Scientist: The target is a DUF4154 domain-containing protein from unclassified candidate division Zixibacteria, possibly just one domain of it.

Target sequence: MRRYLPVFFVSLLVAGNIWAQESSEKEIANKARIMVTIINNTEWPGQSGTGEDTFTISVIGQPKFIEKLKQLASQELKAIKNITVRSVTVDDDISQSNVVFIADGDLSLLAKVLKKVENQPILTASDVKGFARYGVIVELESAKDGGGNVEYLINKMVLRKSGLKMSEDVVKKAHKTFGK

Starting binder: SELEQRVKDLIQEIENMQNVLKTARETGNGPMSEQEKELKKILIALIAQTTTELIITWIEANA

Structure prediction before any mutation:
């Protein structure tokens, strides 16, 4: 009598790979969804709403995040007629951006980005742990529940210095806030 | 010169890291965090590298 242990073992390995990929994709989608929500609830000073200027979202790293962000931005930010989501390096002209997202990087990269964008109406964000304390406005953090849920942290001091006007509801819903 | 440009780039990097440390301290209350300690180690290494490049520049100019 032969057992089907090899078939079950292979099925468990395949199921495990599917679960890991699906959880990673959920996390990426939730990160992009939070960014679009925050963008929808933030006002950039000096923008008249004429639609003549391009709203630029510059992303350093993570091609899958860029692609998901493009998809959601086109679906959810329809009031912004000229949206560009682009892949950049720190050496590109990121100071012309409305949003700069660091999806991959270290403290040296962060220091260079912040020097280029400090005290300007540019929404800085990252999913690198600790970057809100170091001066990005929004940090995305994976929730500890393991389900691909994402929370966000806000540095209120840096937000204030940027001149951006973020909705009070969005700030209150942050998992944690820094500064006053 | 190439040496002069390298020193200018290192000085700029030191300033960038100092600004990150300033922001971290202004953002947080209490004792220096582990991340702040790591940032200080990086900054000290950058200062040491810049000092070495300046010394090399001086030696080459006076050789």
């Amino acid at each position: 009598m032969r057992r089907y242990l090899p078939v079950f073992f292979v099925s468990l390995l395949v199921a495990g790979n599917i679960w890991a990929q699906e959880s990673s994709e959920k996390e990426i989608a939730n990160k992009a969804r939070i960014m679009v929500t925050i963008i929808n609830n933030t006002e950039w000073p000096g923008q008249s709403g004429t639609g003549e200027d391009t709203f630029t979202i510059s992303v350093i790293g993570q091609p899958k995040f860029i692609e998901k962000l493009k998809q959601l931005a086109s679906q959810e930010l329809k009031a912004i007629k000229n949206i560009t989501v682009r892949s950049v390096t720190v050496d590109d002209d990121i100071s012309q951006s409305n949003v700069v997202f660091i999806a991959d990087g270290d403290l040296s990269l962060l220091a260079k980005v912040l020097k280029k964008v400090e005290n300007q109406p540019i929404l800085t964000a990252s999913d690198v742990k600790g970057f809100a304390r170091y001066g990005v406005i929004v940090e995305l953090e994976s929730a500890k529940d393991g389900g691909g849920n994402v929370e966000y942290l806000i540095n209120k001091m840096v937000l204030r210095k940027s001149g951006l006007k973020m909705s009070e509801d969005v700030v209150k819903k942050a998992h944690k806030t820094f500064g006053k | 010169s190439e040496l002069e440009q390298r020193v200018k780039d290192l000085i700029q990097e030191i300033e960038n890291m100092q600004n990150v440390l300033k922001t971290a301290r202004e953002t947080g209350n209490g004792p220096m965090s582990e991340q702040e300690k790591e940032l200080k180690k990086i900054l000290i290494a950058l200062i040491a590298q810049t000092t070495t490049e300046l010394i090399i520049t001086w030696i080459e100019a006076n050789a």

Colleague: All the structures and changes in binding discussed here come from prediction, not measurement.

Scientist: What happens with Ala24Asp/Gln35Glu in the binder?

Colleague: The calculation disfavors it, so the starting design remains the baseline. Ala24 in the binder's first helix and Gln35 in its second both lie against the target's Tyr134, and the variant has no reliable bound pose. Placing a negative charge against an aromatic ring may be costly, but the pair does not reveal which substitution is responsible.

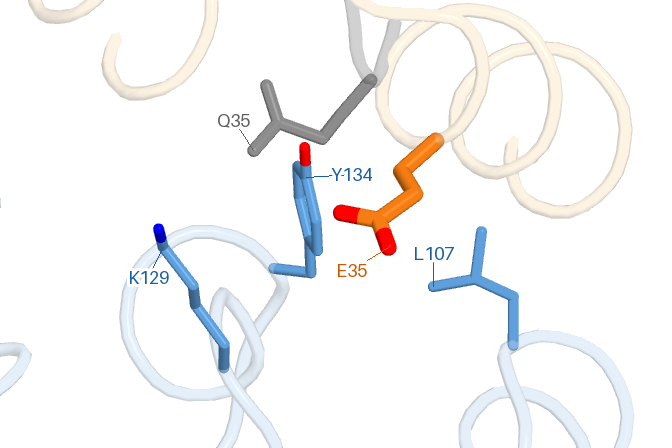
Gln35Glu is shown with the target's Leu107, Lys129 and Tyr134, with the old side chain gray, the new one orange and target residues blue. These views use one predicted model apiece and draw its polar contacts as dashes; a bond that most other predictions lack is treated as absent in the text.

Scientist: And Glu36Asp, in the second helix?

Colleague: This variant is favored and becomes the baseline. Glu36 forms a salt bridge with the target's Arg133. Asp36 keeps it and also packs against Tyr134 and hydrogen-bonds to it, including through the backbone. Elsewhere, the binder's Met17 meets the target's Ser108, Ala24 meets Arg133, and Gln35 hydrogen-bonds to the backbone of Lys129. A side chain one carbon shorter may let the helix sit closer while keeping its charge partner.

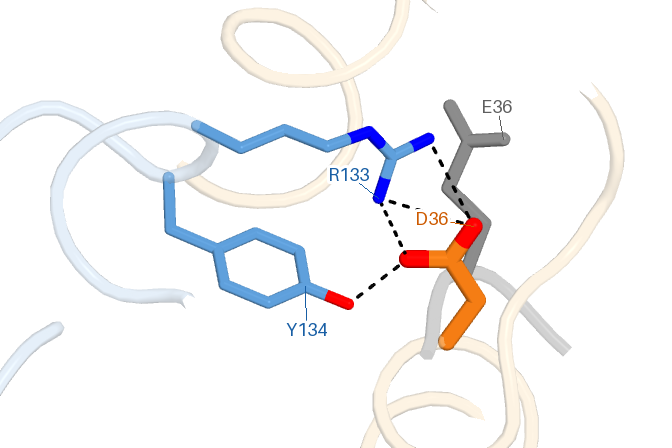
Glu36Asp is shown beside the target's Arg133 and Tyr134.

Scientist: How does Gln35Val fare?

Colleague: It is disfavored, and Gln35 stays. Glutamine reaches the target's Lys129 backbone and rests on Tyr134, whereas the valine variant cannot be placed with confidence. Valine is short, branched and unable to hydrogen-bond through its side chain, so this position probably needs more reach or polarity.

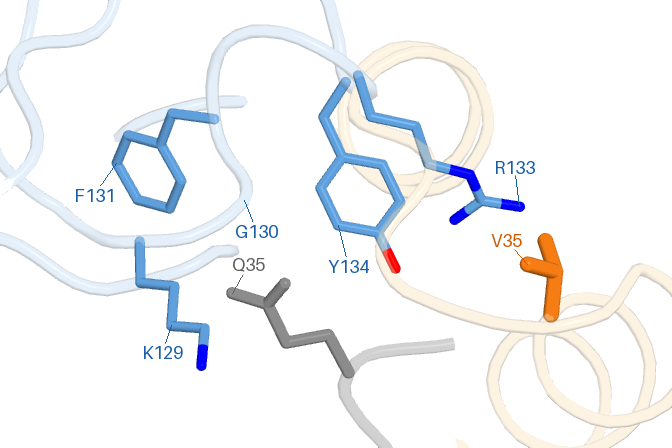
Gln35Val is overlaid on the baseline pose, near the target's Lys129, Gly130, Phe131, Arg133 and Tyr134.

Scientist: What about Gln18Leu/Val20Ala, both in the first helix?

Colleague: The calculation disfavors the pair, and neither is kept. Gln18 has no consistent contact with the target, while Val20 packs against its Ala111 and Tyr134. The variant's binding mode is uncertain. Trimming valine could leave a gap in that hydrophobic contact, although the leucine may contribute too.

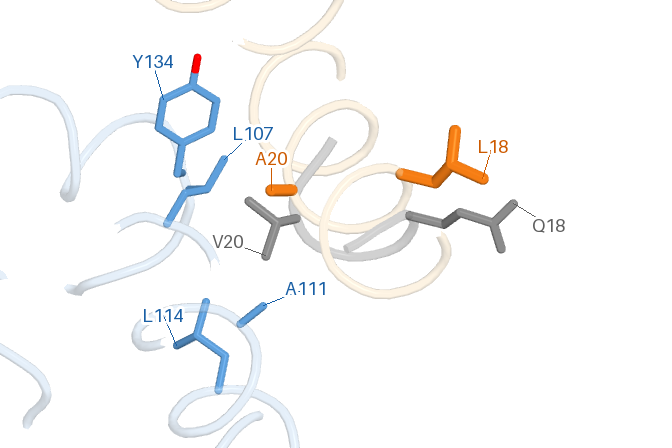
Val20Ala and Gln18Leu are shown with the target's Leu107, Ala111, Leu114 and Tyr134.

Scientist: What does Asn16Val do?

Colleague: It comes out disfavored, leaving the baseline unchanged. Asn16, in the first helix, lies against the target's Ala111 and Lys115, and no dependable pose emerges with valine. A small polar amide may suit the lysine's surroundings better than a branched hydrocarbon, though the contacts do not establish the cause.

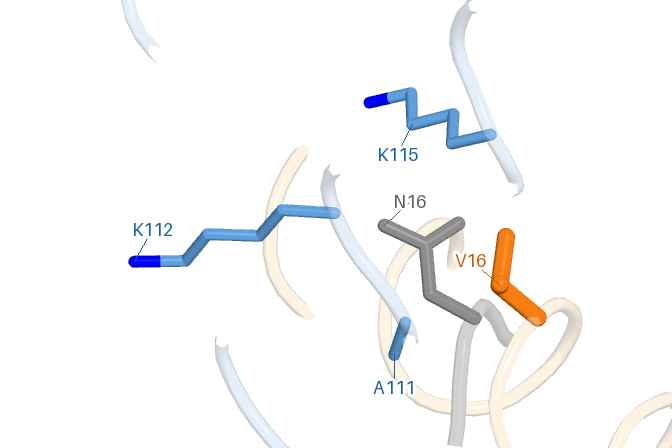
Asn16Val is shown near the target's Ala111, Lys112 and Lys115.

Scientist: And Gln35Glu by itself, on the current baseline?

Colleague: The calculation strongly favors it, making this the new baseline. Glu35 gives up glutamine's hydrogen bond to the target's Lys129 backbone and its contact with Tyr134, and packs against Lys129 instead. A negative charge near that lysine plausibly helps. The interface also shifts: the binder's Asp36 packs on Arg133, Leu39 meets Gly130, and the Lys40 backbone hydrogen-bonds to Tyr134, while Met17 loses its packing on Leu107, Ser108 and Ala111. This casts suspicion on Ala24Asp in the earlier pair, although that variant also lacked Asp36.

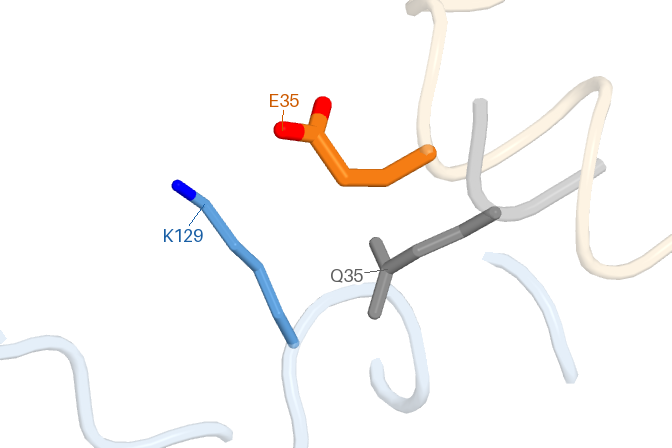
Gln35Glu is shown beside the target's Lys129, with the previous binder overlaid on the new pose.

Scientist: How about Thr27Ser/Asn29Asp?

Colleague: The pair is favored, and both carry forward. Thr27, in the first helix, hydrogen-bonds to the target's Asn155 and packs on Phe178. Ser27 keeps the hydrogen bond, packs on Arg133 instead, and makes a backbone-to-backbone hydrogen bond with Gly179. In the binder's loop, Asn29 only grazes Thr177, Phe178 and Gly179, whereas Asp29 forms a salt bridge with Lys180. The smaller side chain and the added charge could each help, but their effects cannot be separated.

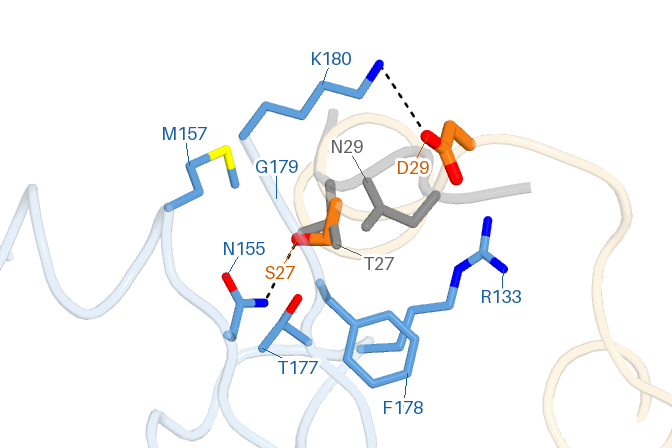
Thr27Ser and Asn29Asp are shown with the target's Arg133, Asn155, Met157 and Thr177 through Lys180.

Scientist: What comes of Lys40Arg, in the second helix?

Colleague: The calculation is essentially indifferent, so Lys40 stays. Both residues hydrogen-bond to the target's Tyr134 through their backbone. Exchanging one long, positive side chain for another preserves that bond, which probably explains the similar result.

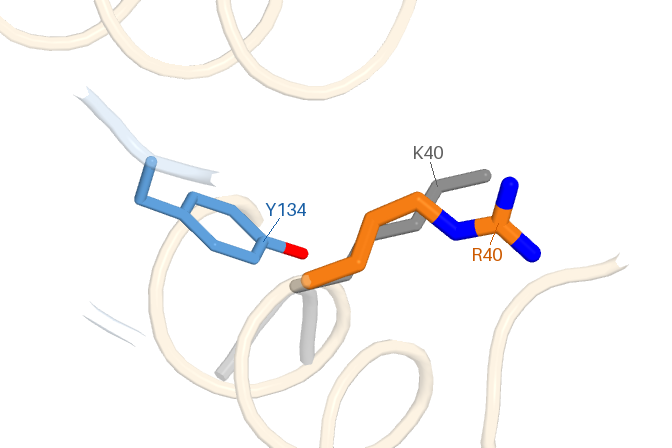
Lys40Arg is shown next to the target's Tyr134.

Scientist: And Met17Trp/Lys40Leu?

Colleague: That variant is strongly disfavored and is dropped. Met17, in the first helix, now only brushes the target's Ser108 and Ala111, while Lys40 supplies the backbone bond to Tyr134. With both replaced, the pose becomes unreliable. A rigid tryptophan might crowd the target's helix, and leucine removes a charge, but either substitution could be responsible.

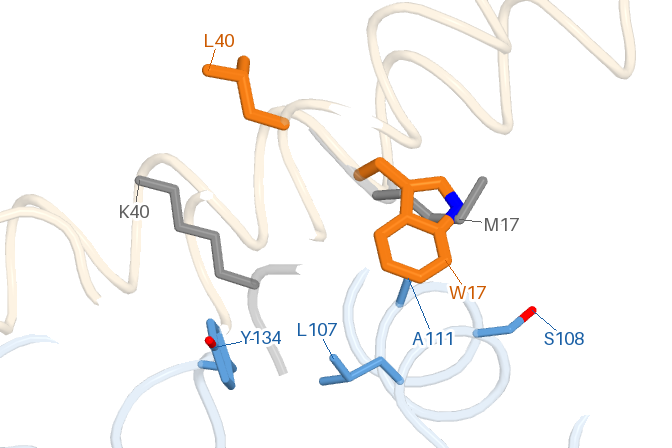
Met17Trp and Lys40Leu are shown with the target's Leu107, Ser108, Ala111 and Tyr134.

Scientist: How does Ala24Phe do?

Colleague: The calculation disfavors it by a wide margin, so alanine remains. Ala24 nestles against the target's Arg133 and Tyr134, with its backbone hydrogen-bonded to Arg133. Phenylalanine yields no convincing complex. Where the backbone approaches so closely, there is probably room for a methyl group but not a ring.

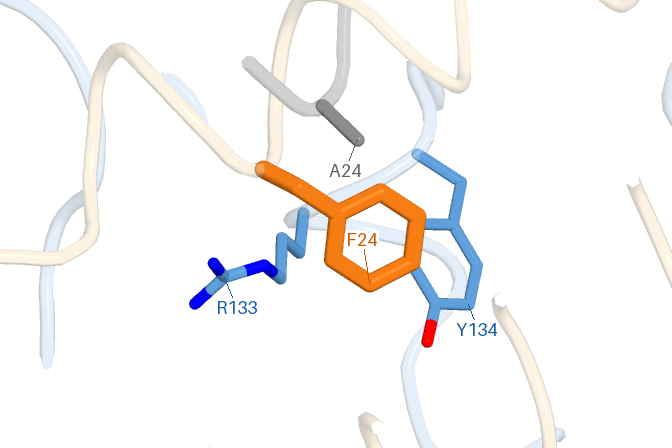
Ala24Phe is shown beside the target's Arg133 and Tyr134.

Scientist: What about Ser27Asp/Glu35Ala?

Colleague: It is heavily disfavored, and the baseline holds. Ser27 links to the target's Arg133, Asn155 and Gly179, and in this baseline Glu35 both packs on Lys129 and forms a salt bridge with it. The variant has no well-defined placement. Alanine cannot make that bridge, and aspartate may fit poorly in serine's place, so both are plausible causes.

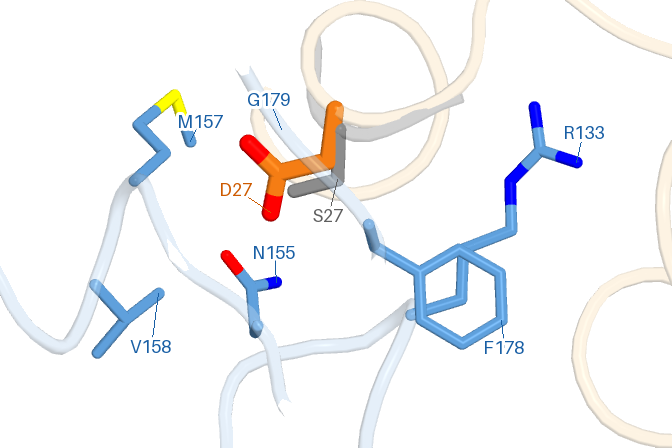
Ser27Asp is overlaid on the baseline pose, near the target's Arg133, Asn155, Met157, Val158, Phe178 and Gly179.

Scientist: Where does Val20Tyr come out?

Colleague: Strongly disfavored, so Val20 is retained. Valine fits against the target's Ala111 and Tyr134, but the tyrosine variant finds no trustworthy pose. A large ring may not fit there. Together with the earlier pair containing alanine, this suggests a preference for a medium-sized hydrophobic side chain.

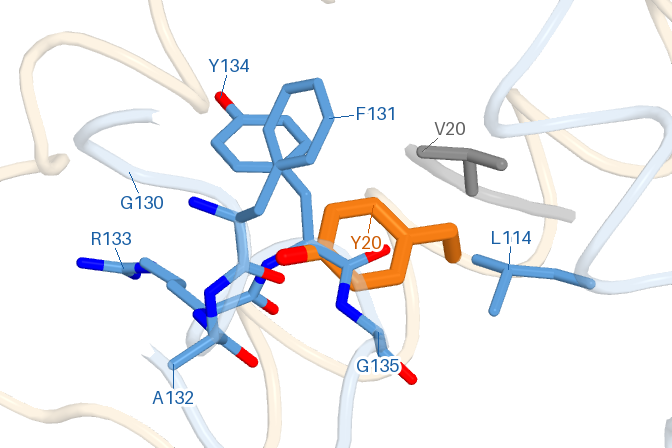
Val20Tyr is overlaid on the baseline pose, near the target's Leu114 and Gly130 through Gly135.

Scientist: And Thr23Lys, in the first helix?

Colleague: The calculation strongly disfavors it, and it is not kept. Thr23 sits at the edge of contact with the target's Arg133, Tyr134, Gly135, Asn155, Met157 and Val158. With lysine, the docking is uncertain. Light contacts need not mean free space: threonine seems enclosed, and a long, charged side chain may not fit.

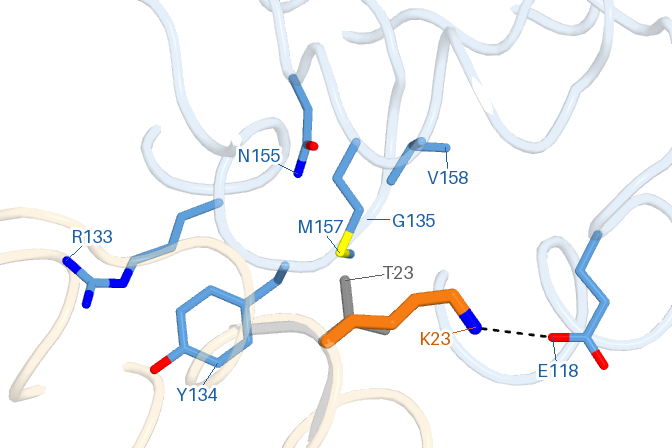
Thr23Lys is shown with the target's Glu118, Arg133, Tyr134, Gly135, Asn155, Met157 and Val158.

Scientist: What does Thr23Glu give?

Colleague: It too is strongly disfavored, so Thr23 stays. Threonine's light contacts around the target's Tyr134 and Met157 again give way to an unresolved pose. Since both charges fare badly, the likelier problem is length or the cost of burying a charge, whatever its sign.

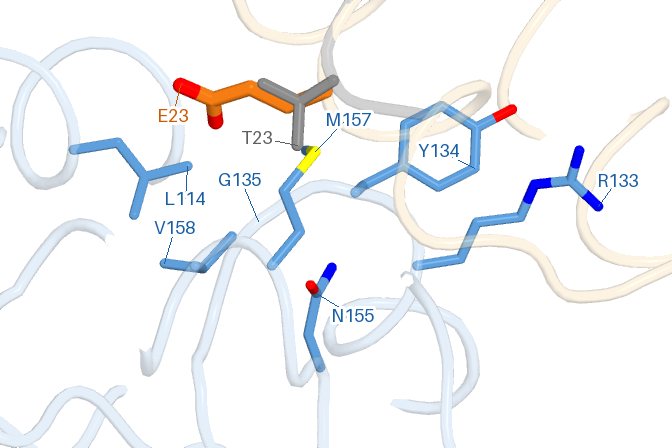
Thr23Glu is overlaid on the baseline pose, near the target's Leu114, Arg133, Tyr134, Gly135, Asn155, Met157 and Val158.

Scientist: How about Ala24Tyr?

Colleague: The calculation comes down heavily against it, and Ala24 remains. Alanine's close fit against the target's Arg133 and Tyr134 is replaced by no credible binding mode. Tyrosine offers a hydroxyl that phenylalanine lacks, yet it also fares badly, pointing to bulk as the shared problem.

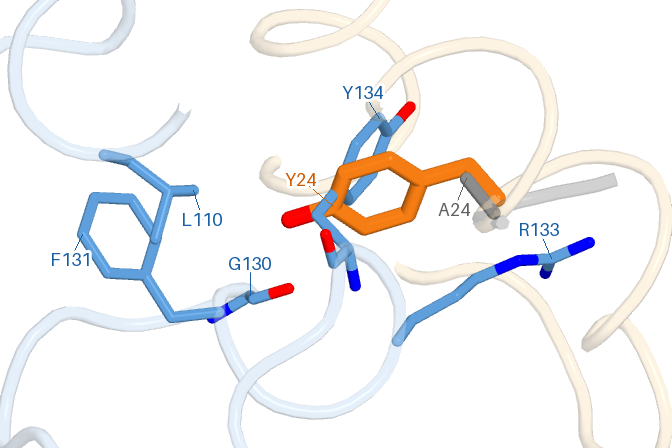
Ala24Tyr is overlaid on the baseline pose, near the target's Leu110, Gly130, Phe131, Arg133 and Tyr134.

Scientist: And Asn16Asp/Ala24Phe?

Colleague: This pair is strongly disfavored and is set aside. Asn16 rests on the target's Ala111 and Lys115, and Ala24 on Arg133 and Tyr134, but the variant cannot be positioned reliably. Aspartate might complement Lys115, yet Ala24Phe is already strongly disfavored alone, so we learn little about position 16.

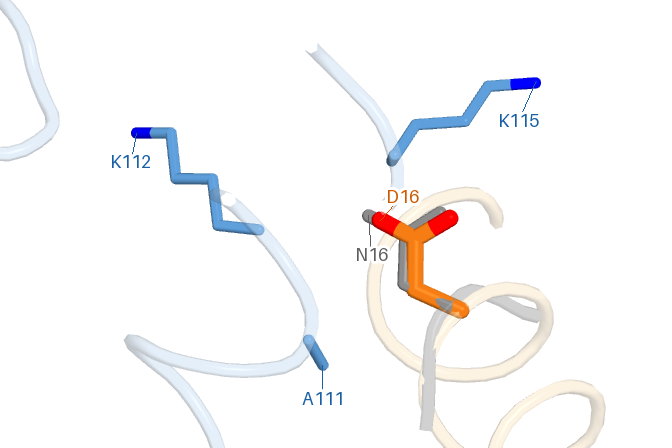
Asn16Asp is overlaid on the baseline pose, near the target's Ala111, Lys112 and Lys115.

Scientist: What happens with Asp36Glu?

Colleague: The reversal is strongly disfavored by the calculation, so Asp36 stays. Glutamate keeps the salt bridge with the target's Arg133 but loses the packing on Arg133 and Tyr134 and the backbone bond to Tyr134. The binder's Met32 also loses Arg133, Leu39 loses Gly130, and Lys40 loses its bond to Tyr134. New contacts from Met17 to Leu107 and Thr23 to Tyr134 apparently do not compensate. Both directions of this swap suggest that length matters even when charge is unchanged.

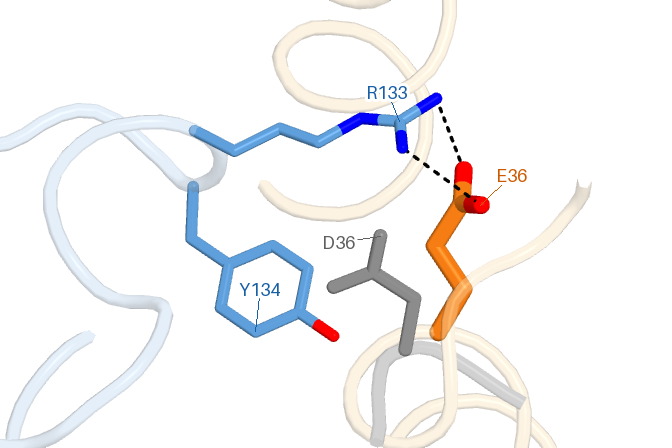
Asp36Glu is shown beside the target's Arg133 and Tyr134, with the baseline binder overlaid on the new pose.

Scientist: Which design is best overall?

Colleague: The one carrying Thr27Ser/Asn29Asp/Gln35Glu/Glu36Asp. The calculation strongly favors it over the start and models its interface with confidence.

Its sequence is: SELEQRVKDLIQEIENMQNVLKTARESGDGPMSEEDKELKKILIALIAQTTTELIITWIEANA

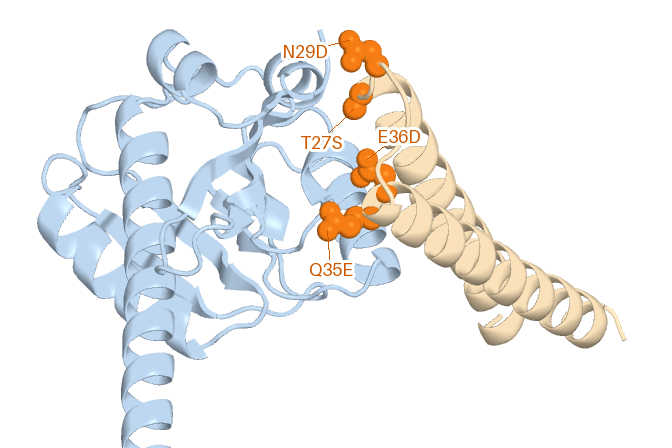
The final complex is shown with the target pale blue, the binder pale orange and the side chains that differ from the start as orange spheres.

Scientist: So what does this target want from a binder?

Colleague: The predictions favor a close fit around the target's Arg133 and Tyr134, with acidic side chains meeting its positive charges. That means a short Asp36 for Arg133 and a longer Glu35 for Lys129. Asp29 pairs with Lys180 and a small, polar Ser27 bonds to Asn155, though those two are supported only together.

Along the binder's first helix, they favor compact residues: polar Asn16, hydrophobic Val20, uncharged Thr23 and tiny Ala24. In the second, Leu39 and Leu43 pack on the target's Leu107 and Tyr134, and Ile42 on Leu107, although no variant probes them. Position 40 bonds through its backbone and accepts lysine or arginine.

The predictions argue against aromatic rings at binder positions 20 and 24, long charged side chains at 23, valine at 16 or 35, and lengthening the aspartate at 36.